User: What chemical problem does this site on Staphylococcus CtsR, a transcriptional regulator, pose for a minibinder?

Target: MHNMSDIIEQYIKQLFEETKDDVVEIQRANIAQRFDCVPSQLNYVIKTRFTNEHGYEIESKRGGGGYIRITKIETKDHASYIKRLMDLIGPSISQQQAYYIIDGLLDNQLITEREAKLIAAIVDRETLTMDVASRDIIRANILKRLLPVINYY

Starting binder: SDRAILEELFRQAEKLVAESKELSPRQKENLLRRIAEARGEKTLERQAHYLKRALLKIAKKGGLPNDPEYKAVMSKARDAFIRQLQESVKNPQ

Structure prediction before any mutation:
């Protein structure tokens, strides 16, 4: 209950309460000095306690001398959003509509930039080398298969 | 050009933030910093992506969600990102 990870987590959460802001910026050196901890301890706390699943967005400058920006994001009903996407897709979908769905998943932080690029490559018309009607059906099937998996994780 | 289009969108986003009567000075400072960081990204794709994210935060903070100028900039930023994503699929590194 009182390990260093819990103490650092509580401190960061207290910063949100004190500022009454949805953004907190932390200098890595300030944490190390305040808690006499190594950088790996702070990285562990961020990785495990301040995730997108827990309602946070992390932006950091690479390297030990940078900052960590933690944004408290509104928890969204991802299941309801995924269900609405499933209904929007229907039995077929154009490439342009598929790209709008990918963009929406990225904007809602349900997929990463890398995942967005990979999915785009899979559903692209140059990947699906068949007639338009057939590839629009296959494209819809691919996305409908992916969406429940994205929501589960 | 794609670079010129995106540069104009960055200018429009900065103007929206700077001229907002609904954002606090602290909110303006934070949003302008995010826009500057987005402009510093290495690729046009990443620039467009992070510009879109900055614009979404403007709307979330209660600034401008129904403003026609905001809607136009957001729509164009979305289209710019999608165009860059399509280009990255066609011309991978």
């Amino acid at each position: 209950m009182h390990n260093m990870s819990d103490i650092i987590e509580q401190y960061i959460k207290q910063l949100f309460e004190e500022t009454k802001d949805d953004v907190v910026e932390i200098q890595r050196a300030n944490i190390a000095q305040r808690f006499d901890c190594v950088p790996s301890q702070l990285n562990y706390v961020i990785k495990t306690r301040f995730t997108n699943e827990h309602g946070y967005e992390i932006e950091s400058k690479r390297g030990g001398g940078g900052y960590i920006r933690i944004t408290k994001i509104e928890t969204k009903d991802h299941a309801s959003y995924i269900k609405r996407l499933m209904d929007l897709i229907g039995p077929s979908i154009s490439q342009q509509q598929a790209y709008y769905i990918i963009d929406g998943l990225l904007d809602n932080q349900l997929i990463t930039e890398r995942e967005a690029k990979l999915i785009a490559a899979i559903v692209d018309r140059e990947t699906l080398t068949m007639d338009v009607a057939s590839r629009d059906i296959i494209r819809a099937n691919i996305l409908k298969r992916l969406l429940p998996v994205i929501n589960y994780y | 050009s794609d670079r010129a289009i995106l540069e104009e969108l960055f200018r429009q986003a900065e103007k929206l933030v700077a001229e907002s009567k609904e954002l606090s000075p602290r909110q303006k400072e934070n949003l302008l910093r995010r826009i500057a960081e987005a402009r510093g990204e290495k690729t046009l794709e990443r620039q467009a992506h992070y510009l879109k994210r900055a614009l979404l935060k403007i709307a979330k903070k209660g600034g401008l969600p129904n403003d026609p100028e905001y809607k136009a900039v957001m729509s164009k930023a979305r289209d710019a990102f999608i165009r860059q994503l399509q280009e990255s699929v066609k011309n991978p590194q």

Expert: It mixes greasy and charged surfaces. The target's helices expose Tyr99, Tyr100 and Leu106 among acids such as Asp103, Asp107 and Glu113, while its strands set more acids beside Arg69. A binder must cover the nonpolar patches without stranding those charges. Every structure and outcome here is computed, not measured.

User: What is the net effect of E37D with L85V?

Expert: A large predicted loss, with no reliable pose. In the starting parent, Glu37 pairs with the target's Arg69, and Leu85 in helix 4 packs against its Tyr99, Lys117 and Ala120. Both replacements are shorter and may fail to reach.

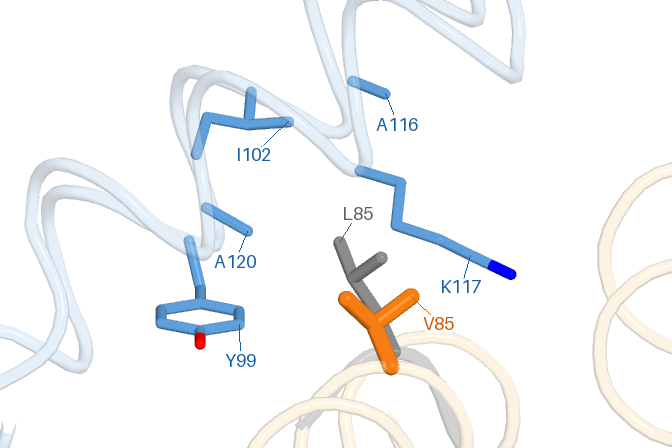
L85V overlaid on the parent's pose near Tyr99, Lys117 and Ala120, with the old side chain gray, the new orange and target residues blue. These views use one predicted model apiece and draw its polar contacts as dashes; the text goes by what most predictions agree on, which may be fewer bonds.

User: What outcome is expected for K57Y, F81D and V89I?

Expert: Binding is likely much impaired, and the placement is uncertain. The parent's Lys57 only grazes the target's Thr71, Phe81 covers Asp103 and Leu106, and Val89 meets Ala120, Ala121 and Asp124. Putting an acid beside Asp103 is a plausible culprit, though untested alone.

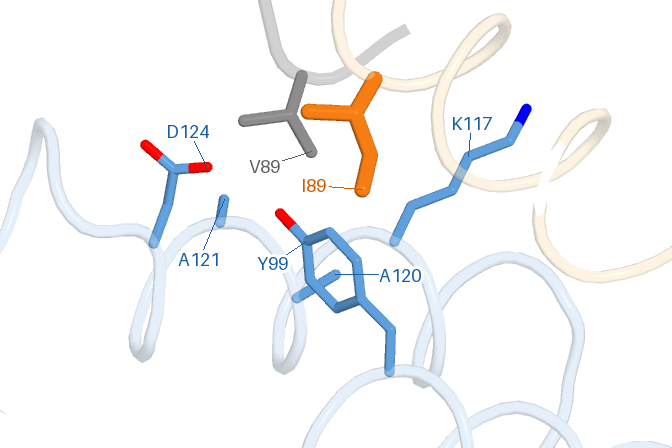
V89I near the target's Ala120, Ala121 and Asp124.

User: Should I expect Y50H to boost binding?

Expert: No, expect about the same. Tyr50 in helix 3 packs and hydrogen-bonds with the target's Glu113, which histidine hardly reaches, and the binder's Arg78 loses its pairing with Asp107. These contacts seem dispensable here.

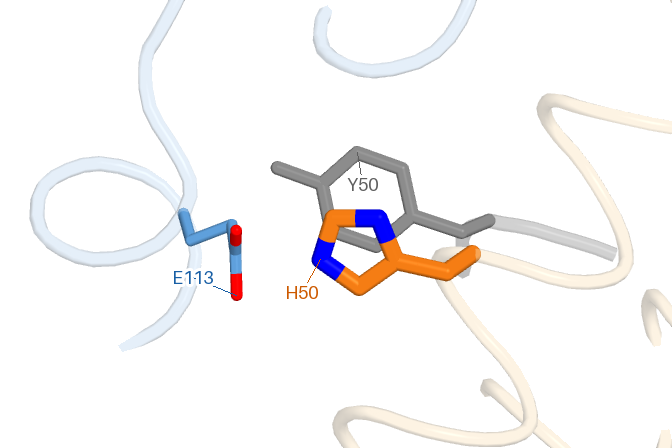
Y50H beside the target's Glu113.

User: How would R53K change engagement?

Expert: It is predicted to strengthen it, so this mutant becomes the parent. Arg53 in helix 3 bridges to the target's Glu57 and Glu59. Lysine keeps only Glu57, while the binder's Lys60 picks up Asp22. That trade doesn't clearly explain the gain.

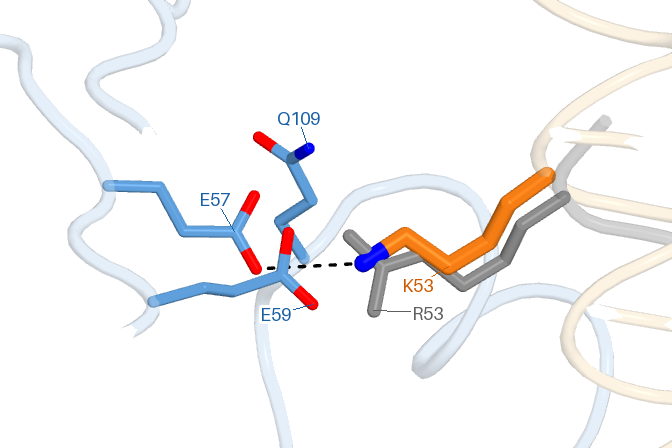
R53K near the target's Glu57 and Glu59.

User: Is binding preserved with L32R and F81Y?

Expert: Yes, essentially preserved in the prediction, and the parent stays. Neither residue at binder position 32 makes lasting contact. Tyr81 rests on the target's Leu106 as phenylalanine does, suggesting room for a hydroxyl on the ring.

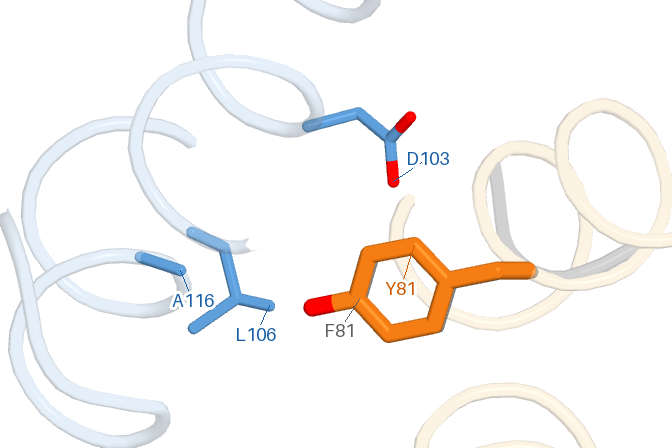
F81Y near the target's Asp103 and Leu106.

User: With R34K, K52E and L56V, is binding predicted to drop?

Expert: Yes, steeply, and no dependable pose emerges. The parent's Arg34 lies against the target's Arg69 and hydrogen-bonds to Thr71, Lys52 pairs with Asp103 and Asp107, and Leu56 packs on Asp107. Reversing the charge facing those aspartates probably repels them, but the substitutions aren't separated.

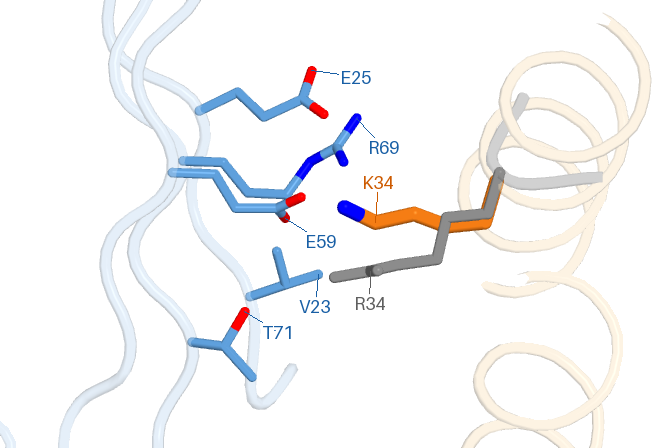
R34K overlaid on the parent's pose near the target's Arg69 and Thr71.

User: What is the net effect of L85I with Q86H?

Expert: A large computed loss, leaving the complex ill-defined. The parent's Leu85 and Gln86 both lean on the target's Tyr99, and Gln86 hydrogen-bonds to Gln96. Isoleucine branches nearer the backbone and histidine is stiffer, so either could spoil the fit.

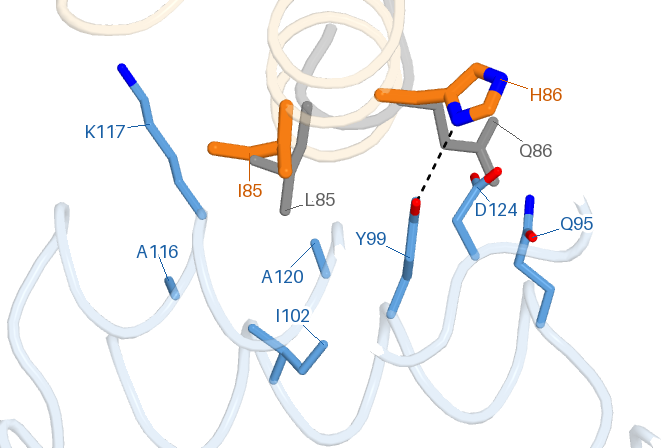
L85I and Q86H around the target's Tyr99.

User: What should I expect from F81L with Q86S?

Expert: Likely far weaker binding, without a trustworthy pose. Leucine removes the ring lying on the target's Leu106, and serine may be too short to reach its Gln96. Together they may leave helix 4 undersupported.

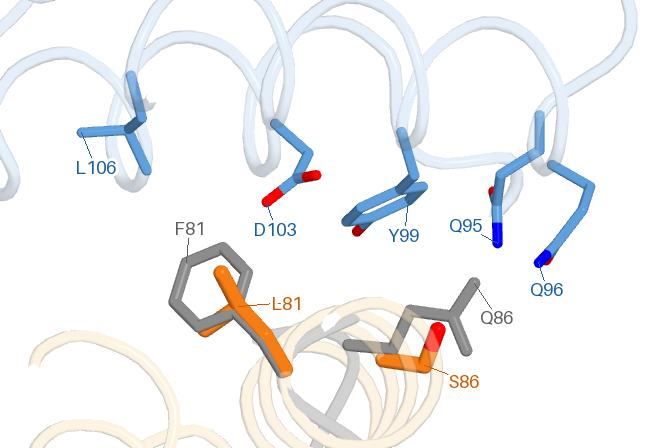
F81L and Q86S overlaid on the parent's pose near the target's Gln96, Tyr99 and Leu106.

User: Would R34Q, P65E and Q86K boost binding?

Expert: Yes, a boost is likely, and all three carry forward. Gln34 loses the hydrogen bond to the target's Thr71 but still packs on Arg69, now without a like charge, which may help. Lys86 keeps the Gln96 and Tyr99 contacts, and loop position 65 stays unengaged. Salt bridges to the target's Asp21 and Asp22 also change, so credit is uncertain.

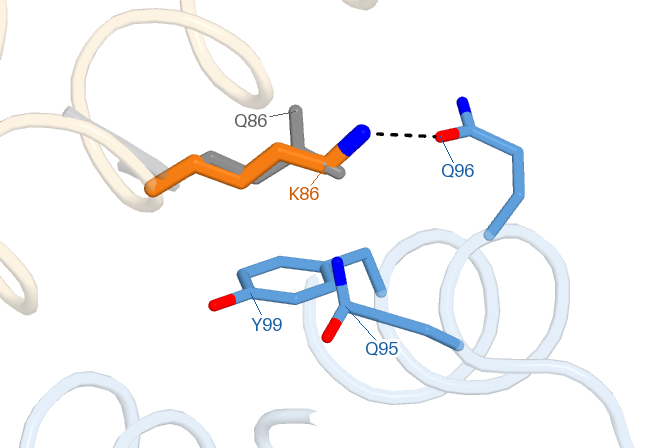
Q86K near the target's Gln96 and Tyr99.

User: How would K53R with A80V change engagement?

Expert: The prediction is stronger engagement, giving a new parent. The restored Arg53 pairs with the target's Glu57 but lacks lysine's current link to Glu59, and position 80 makes no stable contact either way. The binder's Tyr50 gains packing on Glu113, while its Asp79 lets go of Tyr100. The contacts don't explain the gain, or establish arginine as superior.

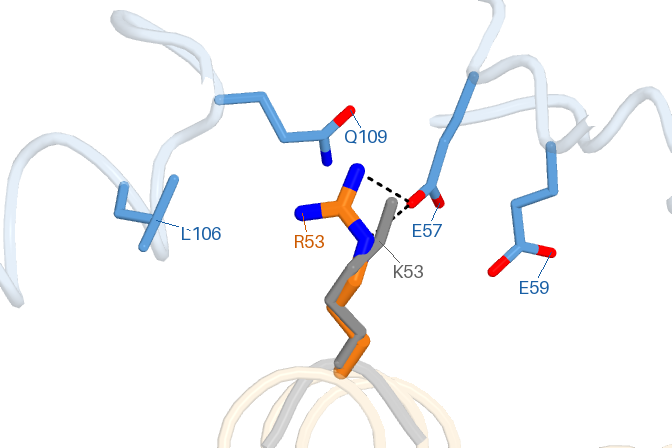
K53R near the target's Glu57 and Glu59.

User: Is binding preserved with K60L?

Expert: No, it's predicted to be reduced. Lys60 in helix 3 forms a salt bridge with the target's Glu74, and leucine finds no replacement contact, which probably accounts for the cost. The binder's Glu41 also loses the target's Lys61.

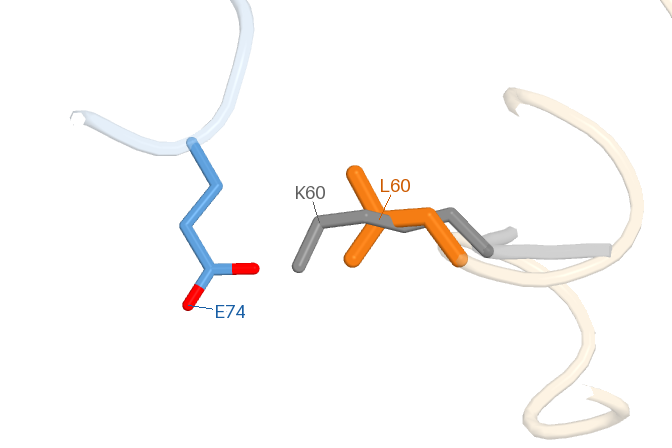
K60L beside the target's Glu74.

User: Given R78E and V89I, is binding predicted to drop?

Expert: Yes, sharply, with no convincing pose. The parent's Arg78 packs on the target's Tyr100 and pairs with Asp103, which glutamate would likely repel. Isoleucine might also crowd the target's Ala120 and Ala121, so the blame can't be assigned.

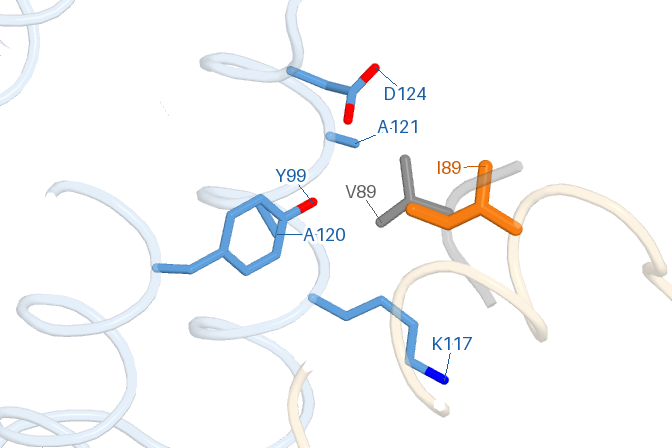
V89I overlaid on the parent's pose near the target's Ala120 and Ala121.

User: What is the net effect of E37I with E41R?

Expert: A predicted loss. Glu37 in helix 2 pairs with the target's Arg69 and hydrogen-bonds to Tyr67, while Glu41, in a loop, pairs with the target's Lys61. Neither replacement holds a contact, and other links to the strands vanish. This basic patch appears to favor acids.

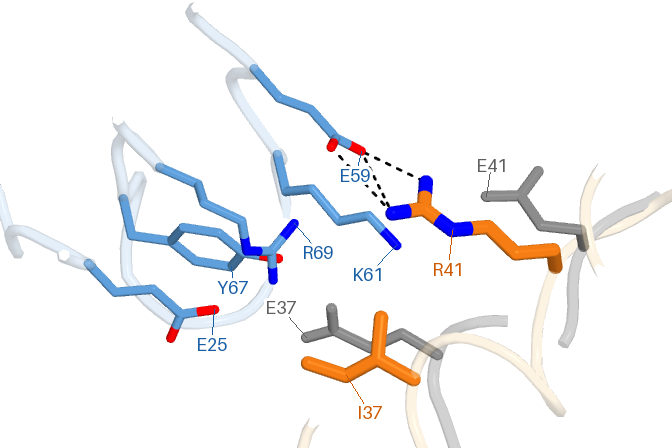
E37I and E41R near the target's Lys61, Tyr67 and Arg69.

User: What is the expected outcome of R33Q with K52W?

Expert: Binding is likely severely impaired, and the docking is unresolved. Both remove charges that pair with target acids: Arg33 with Glu25, Lys52 with Asp103 and Asp107. Tryptophan's bulk may add to the problem.

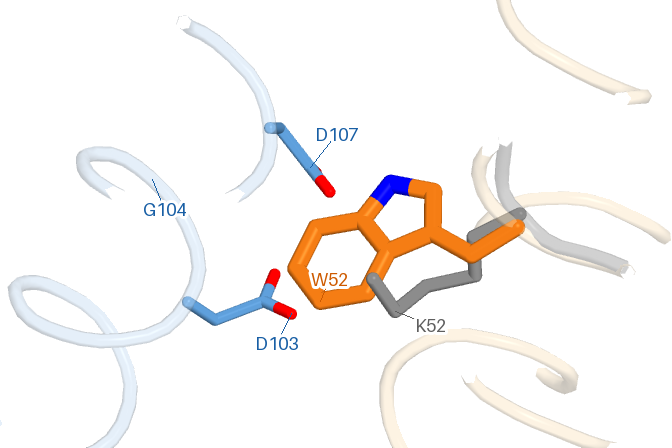
K52W overlaid on the parent's pose near the target's Asp103 and Asp107.

User: Should Q34F, R53I and K86S boost binding?

Expert: No, expect a large decline and a shifted pose. Phe34 leaves the target's Arg69, Ile53 cannot pair with Glu57, and Ser86 keeps Tyr99 but loses Gln96. With losses along all three binding helices, no single cause stands out.

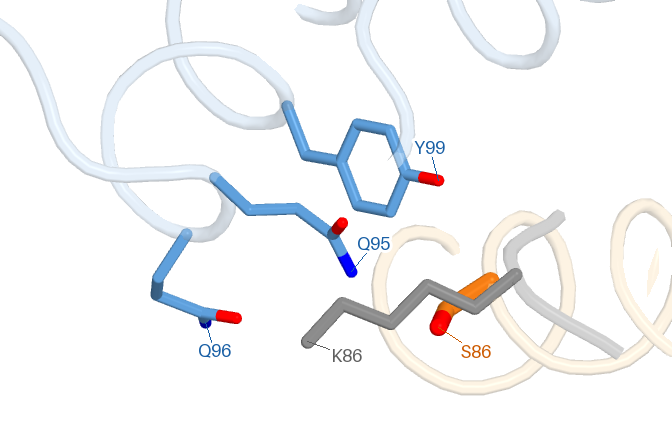
K86S near the target's Gln96 and Tyr99.

User: How would R46Y change engagement?

Expert: It weakens the modelled engagement. Arg46 in helix 3 forms a salt bridge with the target's Glu113, whereas tyrosine merely packs there. The binder's His49 gains a hydrogen bond to that glutamate as Tyr50 loses its packing, apparently too little to replace the charge.

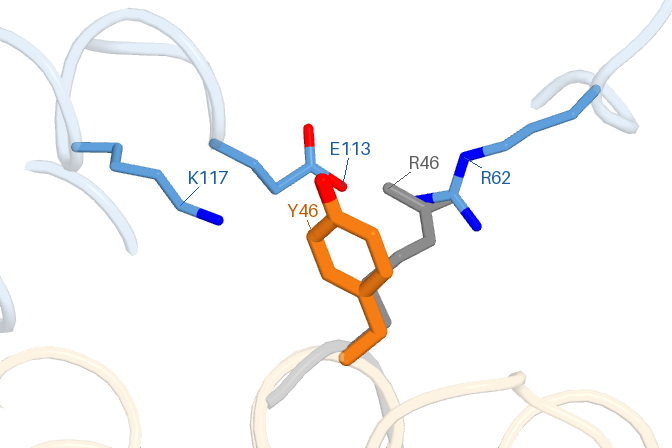
R46Y beside the target's Glu113.

User: Is binding preserved with Q34Y and K60F?

Expert: Preserved and improved, by prediction, making this the parent. Tyr34 keeps the target's Arg69 and adds packing and a hydrogen bond at Thr71. Phe60 trades the Glu74 salt bridge for packing on Ile73 and Glu74, which leucine did not manage. Broader coverage may outweigh polar links lost elsewhere, though neither ring is tested alone.

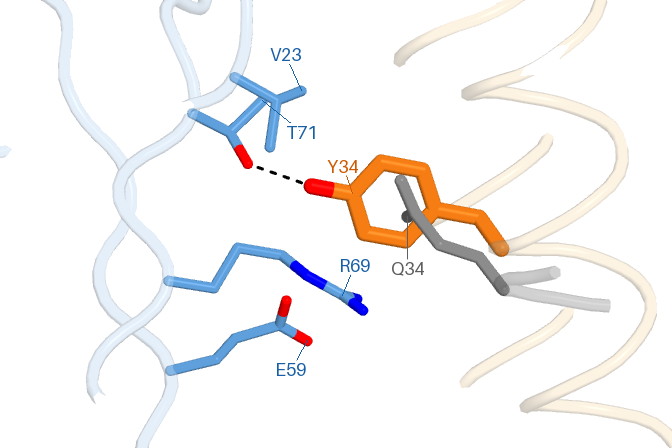
Q34Y near the target's Arg69 and Thr71.

User: With F81V and L85I, is binding predicted to drop?

Expert: Yes, heavily, and the binder has no clear placement. The parent's Phe81 covers the target's Asp103 and Leu106, and Leu85 sits among Tyr99, Lys117 and Ala120. Side chains branched near the backbone may fit poorly there and favor helix less.

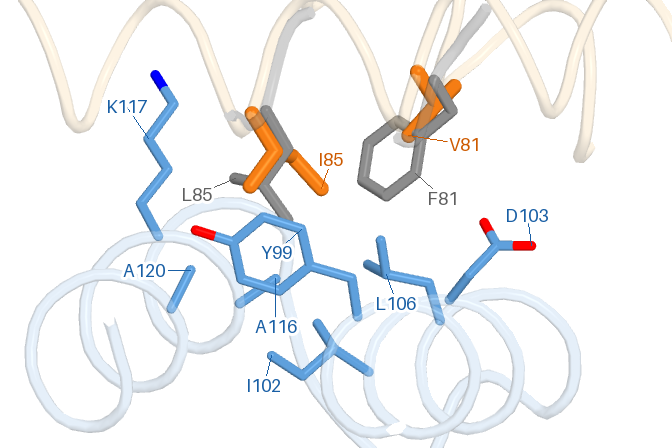
F81V and L85I near the target's Tyr99, Leu106 and Ala120.

User: Which design is best overall?

Expert: The Q34Y, K60F mutant, predicted to bind far better than the start, with a confident interface. Its net substitutions are R34Y, K60F, P65E, A80V and Q86K.

Final binder: SDRAILEELFRQAEKLVAESKELSPRQKENLLRYIAEARGEKTLERQAHYLKRALLKIAFKGGLENDPEYKAVMSKARDVFIRQLKESVKNPQ

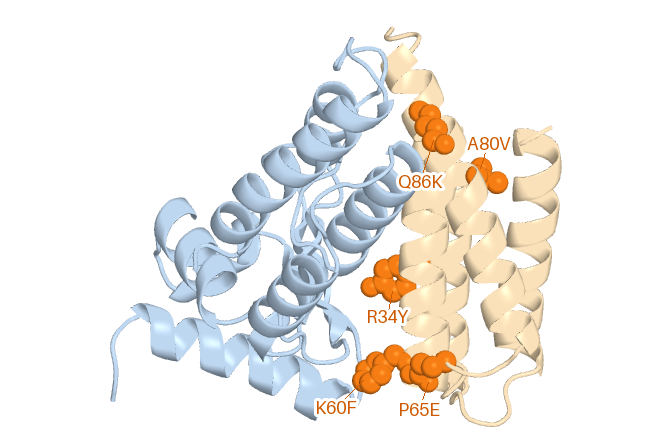
The final complex, target pale blue and binder pale orange, with side chains that differ from the start as orange spheres.

User: What does this target want from a binder?

Expert: The predictions favor nonpolar packing flanked by matched charges. On helix 4, that means an aromatic at 81, Leu85, Ile82 and Val89 against the target's helices, with a long polar side chain at 86 reaching Gln96. Positive binder residues belong at 46 for Glu113, 52 and 78 for Asp103, and 53 for Glu57. Toward the target's strands and adjoining loop, the favored set is Glu37 for Arg69, Tyr34 for Thr71 and Phe60 for Ile73.

Avoid arginine-to-tyrosine at 46 and leucine at 60, each unfavorable alone. Acids at 52, 78 or 81, nonaromatic residues at 81, and valine or isoleucine at 85 also look risky, though that evidence comes only from combined substitutions.